# Fitting a nanobody to a bacterial antibiotic biosynthesis monooxygenase

The surface this nanobody covers on its target, a bacterial antibiotic biosynthesis monooxygenase, consists mainly of two helical stretches and their neighbouring loops. One stretch carries charged side chains around an alanine, while the other presents leucine and valines.

Target sequence: MHAIYFRWKVASGHEQDFERAWQELTELIRAERGGLGSRLHRCADGHYFAYAQWPSELVWAVQPEPTARMAELRNQMRACAELVDGPLRGDVVADLLVSATPE

Starting nanobody: QVQLQESGGGLVQSGGSLRLSCAASRNISDFFLMGWYRQAPGNQRELVASINVLGRTFYVDSVKGRFTISRDIAENTVYLQMNSLNPEDTAVYYCKGRLVENLKLVQYWGKGTQVTVSS

This is the structural model for those sequences.
Amino acid sequence: MHAIYFRWKVASGHEQDFERAWQELTELIRAERGGLGSRLHRCADGHYFAYAQWPSELVWAVQPEPTARMAELRNQMRACAELVDGPLRGDVVADLLVSATPE
Amino acid sequence: QVQLQESGGGLVQSGGSLRLSCAASRNISDFFLMGWYRQAPGNQRELVASINVLGRTFYVDSVKGRFTISRDIAENTVYLQMNSLNPEDTAVYYCKGRLVENLKLVQYWGKGTQVTVSS
Repeated sequence: MHAIYFRWKVASGHEQDFERAWQELTELIRAERGGLGSRLHRCADGHYFAYAQWPSELVWAVQPEPTARMAELRNQMRACAELVDGPLRGDVVADLLVSATPE
Repeated sequence: QVQLQESGGGLVQSGGSLRLSCAASRNISDFFLMGWYRQAPGNQRELVASINVLGRTFYVDSVKGRFTISRDIAENTVYLQMNSLNPEDTAVYYCKGRLVENLKLVQYWGKGTQVTVSS
């Protein structure tokens, strides 16, 4: 399993639009590209960070160009926020996460 | 090189059920994503459901609660159980698999199976 980290600075007043675009994009990545899900986090200073999972680095690396809808959602996120860190990537070597949300 | 073969299509009354099967010529655990797509006459082919390497599923809104995607690794087969069918589900249904071969993304389509739902 391969993990990816991103961090954005979201413009004040644009948080809901950013979160909506991020969520829809993440659902498409799960459905169409084989991503294993992601979690988005809001920080007190207007930053957001996300943790995402993929089956392997190779699966992530070979992904084709975004679809028109994925590109539009990325443009919507860029209109609300600046990517300030990432992608930081690594293979999972120990996984002790416990889900707070039941299946 | 890889073959996907759909079966289980046919004519069914509205409210009825069908189970589609997609048999693969290689181990389906090699696919990082498998799914069902459908194409009605005059429309683009659209995603219906997908299943990933962890067995996590995705459904488009129009089929949630009615359709179930599953897989049997021992049988090398992916299924689509379709319940509460309505005429808007009428389409050719295609199986799709995605994997990495020789450091490249490769995808395979089945030839499709017709599903016709009469009112």

The nanobody's CDR1 and CDR2 loops lie mostly over target Ala31 to Leu36, and CDR3 reaches target Leu58 to Pro64. Residues are numbered sequentially along each chain, without an antibody numbering scheme. All structures and outcomes here come from computation, and none from an assay. Each mutant is built on the running best and compared with it.

## CDR3 and CDR2 along the helices

Should L103K go into an affinity-maturation round? Yes; it is predicted to boost binding. Binder Leu103 in CDR3 rests against target Leu58, and lysine keeps that contact. Its hydrocarbon stem may preserve the packing while its charged tip faces water, though the contacts alone do not explain the gain. L103K is carried forward.

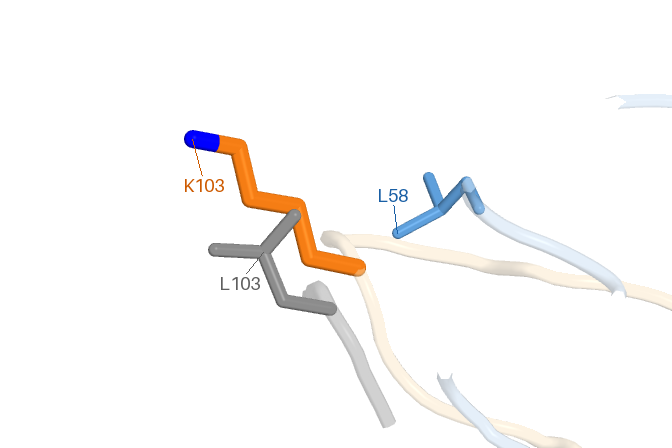
L103K beside target Leu58, with the old side chain in gray, the new one in orange and target residues in blue. Each close-up shows one of several predicted models, with close polar atoms joined by dashes; a bond that most other predictions lack is treated as absent in the text.

Is the binder improved by L54I+F58K? It appears not; predicted binding worsens sharply. In CDR2, Leu54 touches target Leu36, and Phe58 lies against target Glu27 and Ala31. The mutant cannot be placed reliably on the target, so its contacts are unknown and neither mutation can be blamed alone.

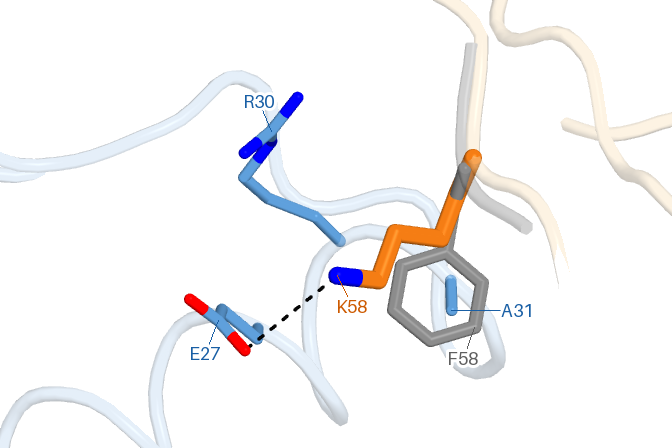
F58K with target Glu27, Arg30 and Ala31.

Would V100K be a gain or a loss for binding? A large predicted loss. Val100 in CDR3 sits against target Leu58 and Val59, and with lysine no dependable complex emerges. This hydrophobic patch probably accommodates a charge poorly.

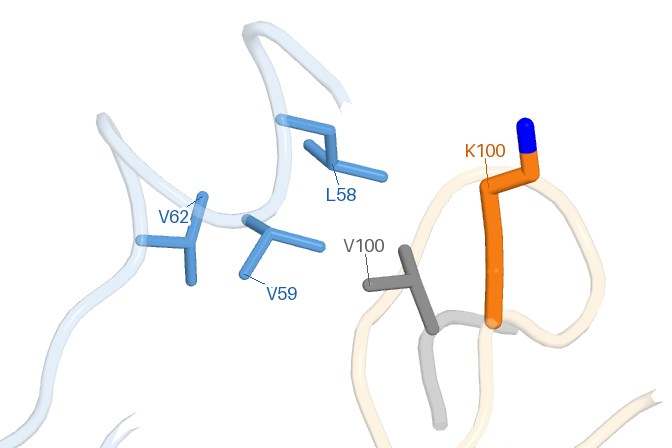
V100K with target Leu58, Val59 and Val62.

## Around target Ala31 and Gly34

With L33H+S50V, would the binder hold the target more firmly? No, less firmly, according to the prediction. Leu33 in CDR1 spans target Glu32, Arg33 and Gly34; histidine keeps only Gly34 and adds a hydrogen bond to the target's Ala31 backbone. In CDR2, Ser50 loses its own hydrogen bond to that backbone on becoming valine, which merely grazes target Arg30 and Ala31. Binder Leu105 also leaves target Val62. The new bond apparently cannot repay these losses.

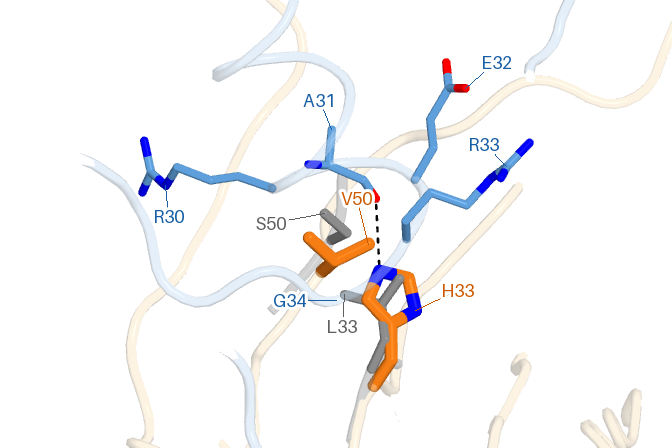
L33H+S50V along target Arg30 to Gly34.

Is complex formation favoured or disfavoured by F32I+L33Y? Strongly disfavoured, in the model. Phe32 in CDR1 bridges target Gly34 and Val59, next to the stretch that binder Leu33 covers. Removing one ring and adding another may spoil the fit, but the mutant's placement is too uncertain to tell.

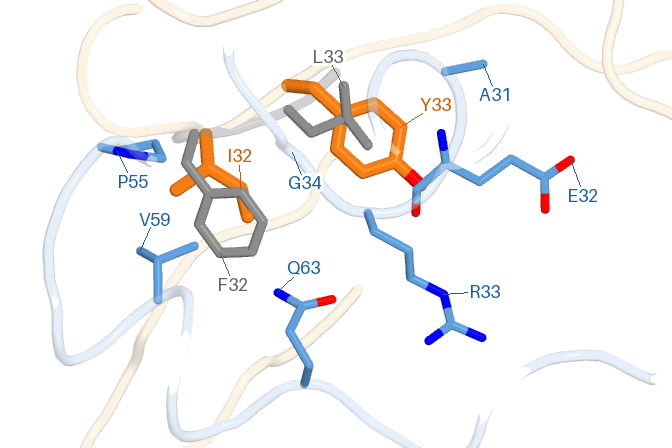
F32I+L33Y with target Ala31 to Gly34, Pro55, Val59 and Gln63.

True or false: the L33T mutant and the running best bind about equally? False; the mutant is predicted to bind far worse, and has no trustworthy bound structure. Threonine is shorter and more polar than leucine, so it probably cannot cover target Glu32, Arg33 and Gly34 in the same way.

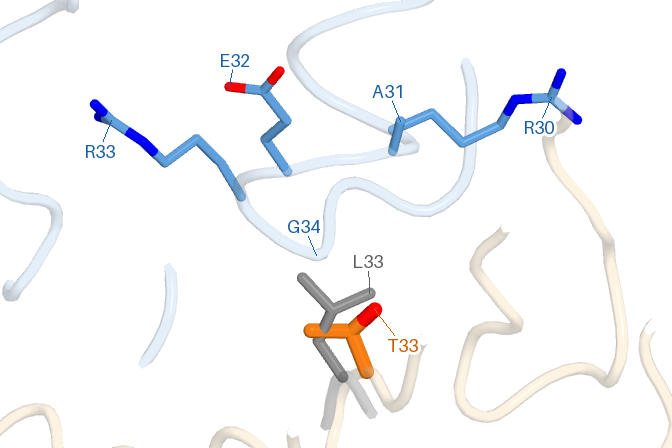
L33T beside target Arg30 to Gly34.

## The target's leucines, valines and prolines

Does V53Y+F58A belong in an affinity-maturation round? Yes; computed binding improves. In CDR2, Tyr53 keeps valine's contacts with target Leu36 and Pro55, plausibly offering them a broader face. Binder Ala58 still touches target Ala31 but gives up Glu27, and binder Asn52 comes away from target Leu36. Either mutation could supply the gain, and both join the running best.

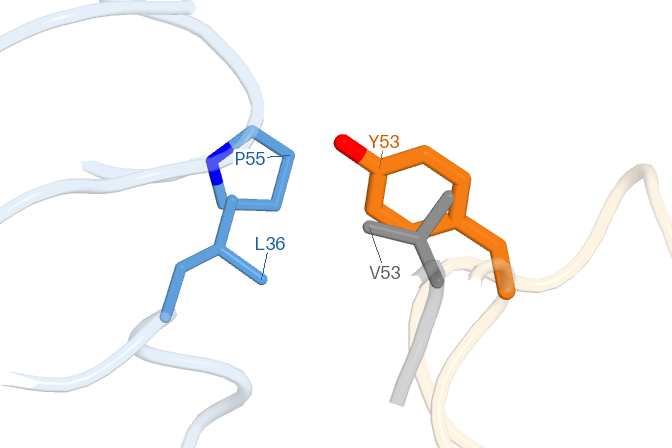
V53Y with target Leu36 and Pro55.

Does L105Y improve the binder? It appears not; modelled binding falls steeply. Tyrosine at this CDR3 position meets target Val62 and Pro64 just as leucine does, and binder Arg56 even gains a salt bridge to target Glu103. The contacts do not explain the loss, although the larger, stiffer ring may fit poorly.

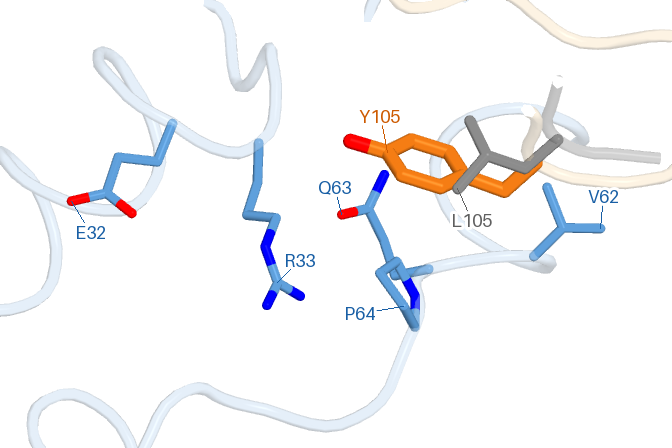
L105Y with target Glu32, Arg33 and Val62 to Pro64.

Would Y53L+V106Y bring a gain or a loss? A large loss in predicted binding. Leucine at binder position 53 retains target Pro55 but loses Leu36, while binder Phe32 picks up target Pro55 and binder Asn52 regains target Leu36. Position 106 in CDR3 makes no lasting contact as either valine or tyrosine, so any effect there is probably indirect.

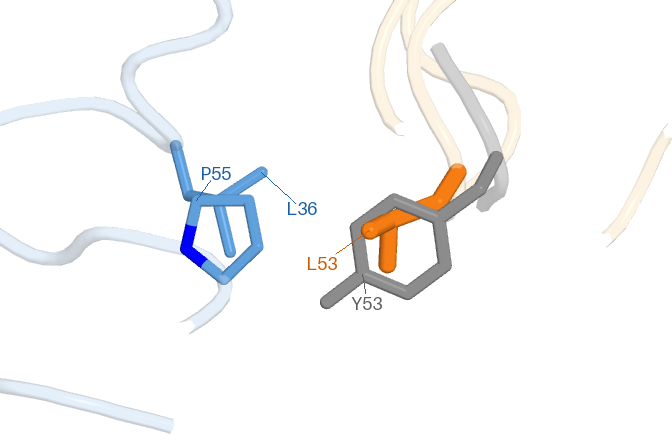
Y53L with target Leu36 and Pro55.

Would F32L give the binder a firmer hold? No, a much weaker one is expected. Binder Phe32 touches both target Gly34 and Val59, whereas leucine yields no reliable docking arrangement. Since this mutation stands alone, it suggests that hydrophobicity is insufficient here and that the ring's size or flatness matters.

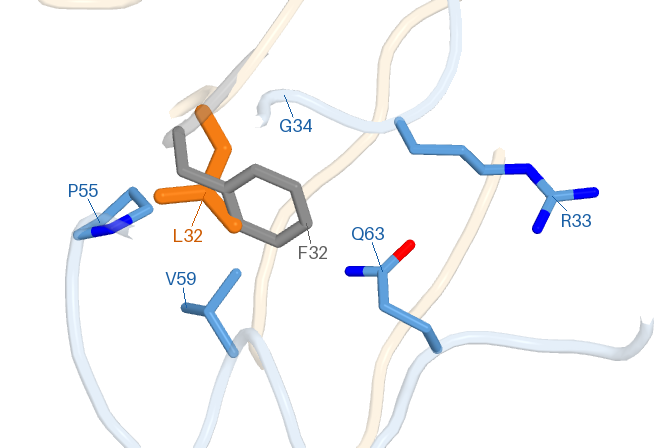
F32L among target Arg33, Gly34, Pro55, Val59 and Gln63.

Does Y53L+V100I favour or disfavour the complex? The prediction is that it disfavours it. Binder Ile100 keeps valine's contacts with target Leu58 and Val59, but binder Leu53 again holds only target Pro55. Binder Asn52 regains target Leu36, and binder Leu105 loses target Pro64. Both mutants containing Y53L do worse, which hints that tyrosine's reach is useful, although neither isolates it.

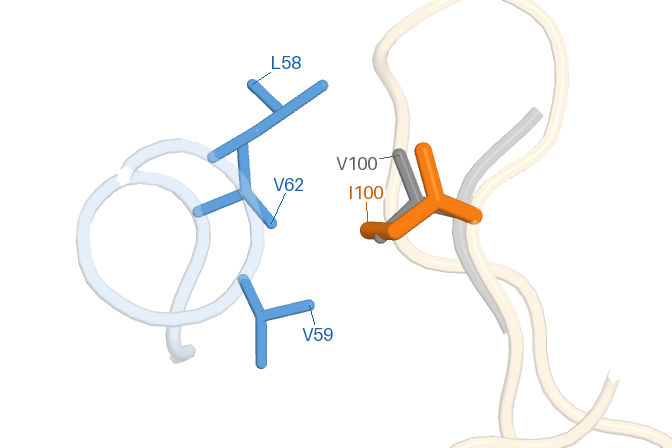
V100I with target Leu58, Val59 and Val62.

## The charged helix and its surroundings

Is it true that the R98L+V106A mutant binds about as well as the running best? No; it is predicted to bind better. Arg98 in CDR3 sits close to target Arg33, another positive charge. Leucine removes that pairing and only brushes target Glu32, while binder position 106 still has no steady contact. Relief of repulsion is a plausible cause, but V106A may contribute. Both mutations are kept.

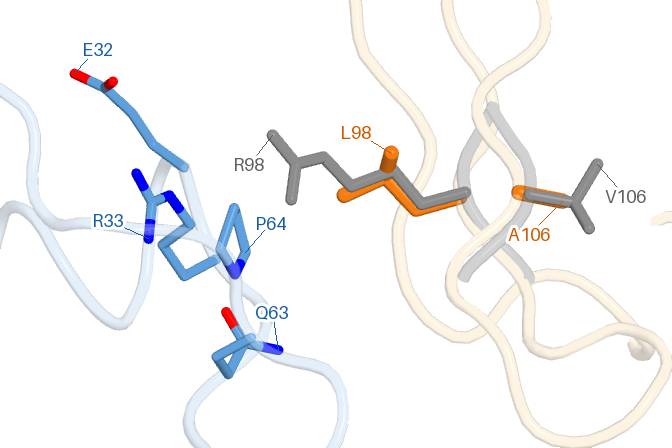
R98L+V106A with target Glu32, Arg33, Gln63 and Pro64.

Should S50L be taken into affinity maturation? No; it is expected to undermine binding severely. Binder Ser50 hydrogen-bonds to the backbone of target Ala31, and with leucine the model finds no convincing complex. Lost bonding and added bulk are both likely costs, consistent with the earlier mutant containing S50V.

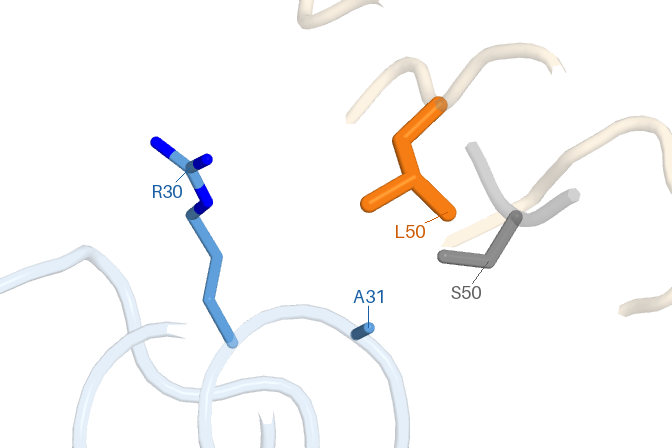
S50L beside target Arg30 and Ala31.

Is the binder better with L54V+V100G? It appears not; predicted binding is far worse. Binder position 54 loses its faint contact with target Leu36, and glycine at 100 has no side chain to lay against target Leu58 and Val59, which may be the greater cost.

The interface also shifts. Binder Phe32 trades target Gly34 for Pro55, binder Leu47 leaves target Ala31, and binder Lys103 leaves target Leu58. Binder Tyr37 gains a hydrogen bond to target Glu32, but binder Lys96 approaches the like charge of target Arg33.

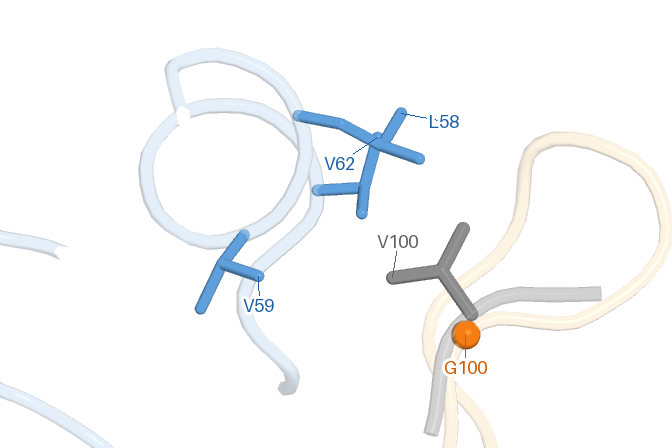
V100G with target Leu58, Val59 and Val62.

Is A58L a gain or a loss for binding? A loss, as modelled. Binder Ala58 touches target Ala31, and leucine reaches target Arg30 as well. However, the backbone hydrogen bond between binder Thr57 and that arginine disappears, suggesting that the extra bulk displaces a more useful interaction.

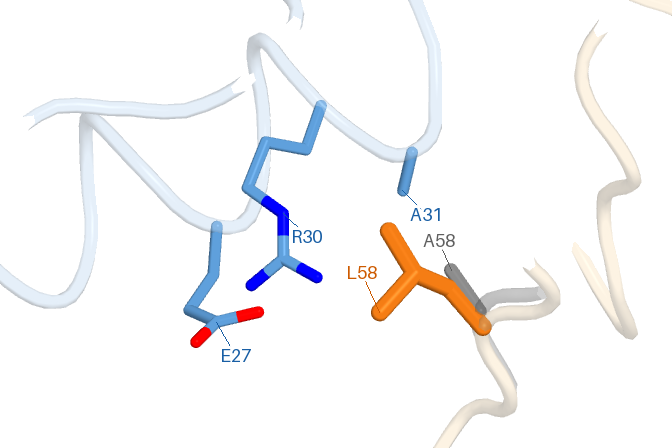
A58L with target Glu27, Arg30 and Ala31.

Would the binder grip more firmly with L33V+A58W? No, the computed grip is weaker. Binder Trp58 keeps target Ala31 and adds packing and a hydrogen bond with Glu27, but binder Val33 loses target Glu32 and Arg33, keeping only Gly34. Binder Phe32 shifts from target Gly34 to Pro55, binder Tyr37 hydrogen-bonds to target Glu32, and binder Ser50 presses against target Ala31. The disturbance in CDR1 may outweigh the additions.

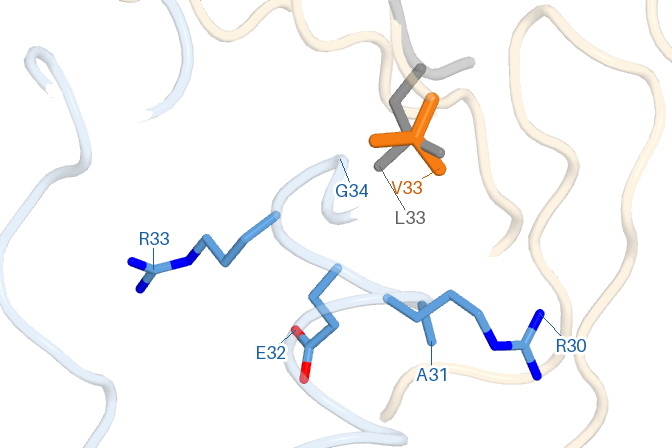
L33V along target Arg30 to Gly34.

## The interface as a whole

The best design overall carries V53Y+F58A+R98L+L103K+V106A. It is predicted to bind far better than the starting nanobody, and its interface is modelled with confidence.

Final sequence: QVQLQESGGGLVQSGGSLRLSCAASRNISDFFLMGWYRQAPGNQRELVASINYLGRTAYVDSVKGRFTISRDIAENTVYLQMNSLNPEDTAVYYCKGLLVENKKLAQYWGKGTQVTVSS

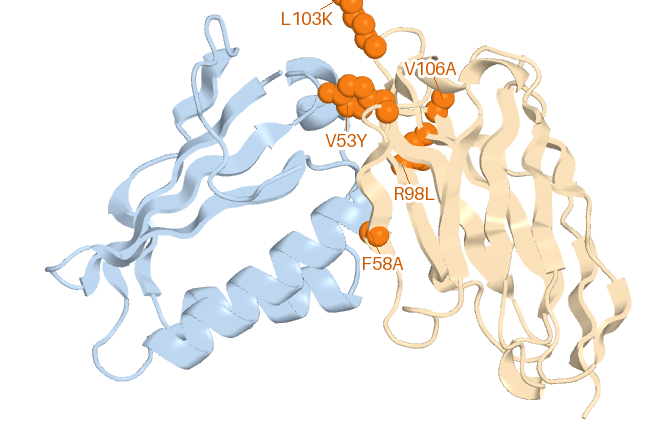
The final complex, with the target in pale blue, the binder in pale orange and side chains that differ from the start as orange spheres.

For this target, the predictions favour a binder with aromatic Phe32 bridging target Gly34 and Val59, and Leu33 covering target Glu32 to Gly34. In CDR2 they favour a small hydrogen-bonding Ser50 at target Ala31, Tyr53 across target Leu36 and Pro55, and a compact Ala58 that leaves Thr57 its backbone bond to target Arg30. In CDR3 they favour aliphatic Val100 and Leu105 on the target's hydrophobic stretch, lysine at 103, and an uncharged residue at 98 near target Arg33. The support for binder Tyr53 and Leu98 comes only from paired mutations.

The same predictions argue against shrinking binder residues 32 or 33, enlarging 50, 58 or 105, or placing a positive charge at 100. They also suggest that new contacts are no bargain when they cost existing packing or a backbone hydrogen bond.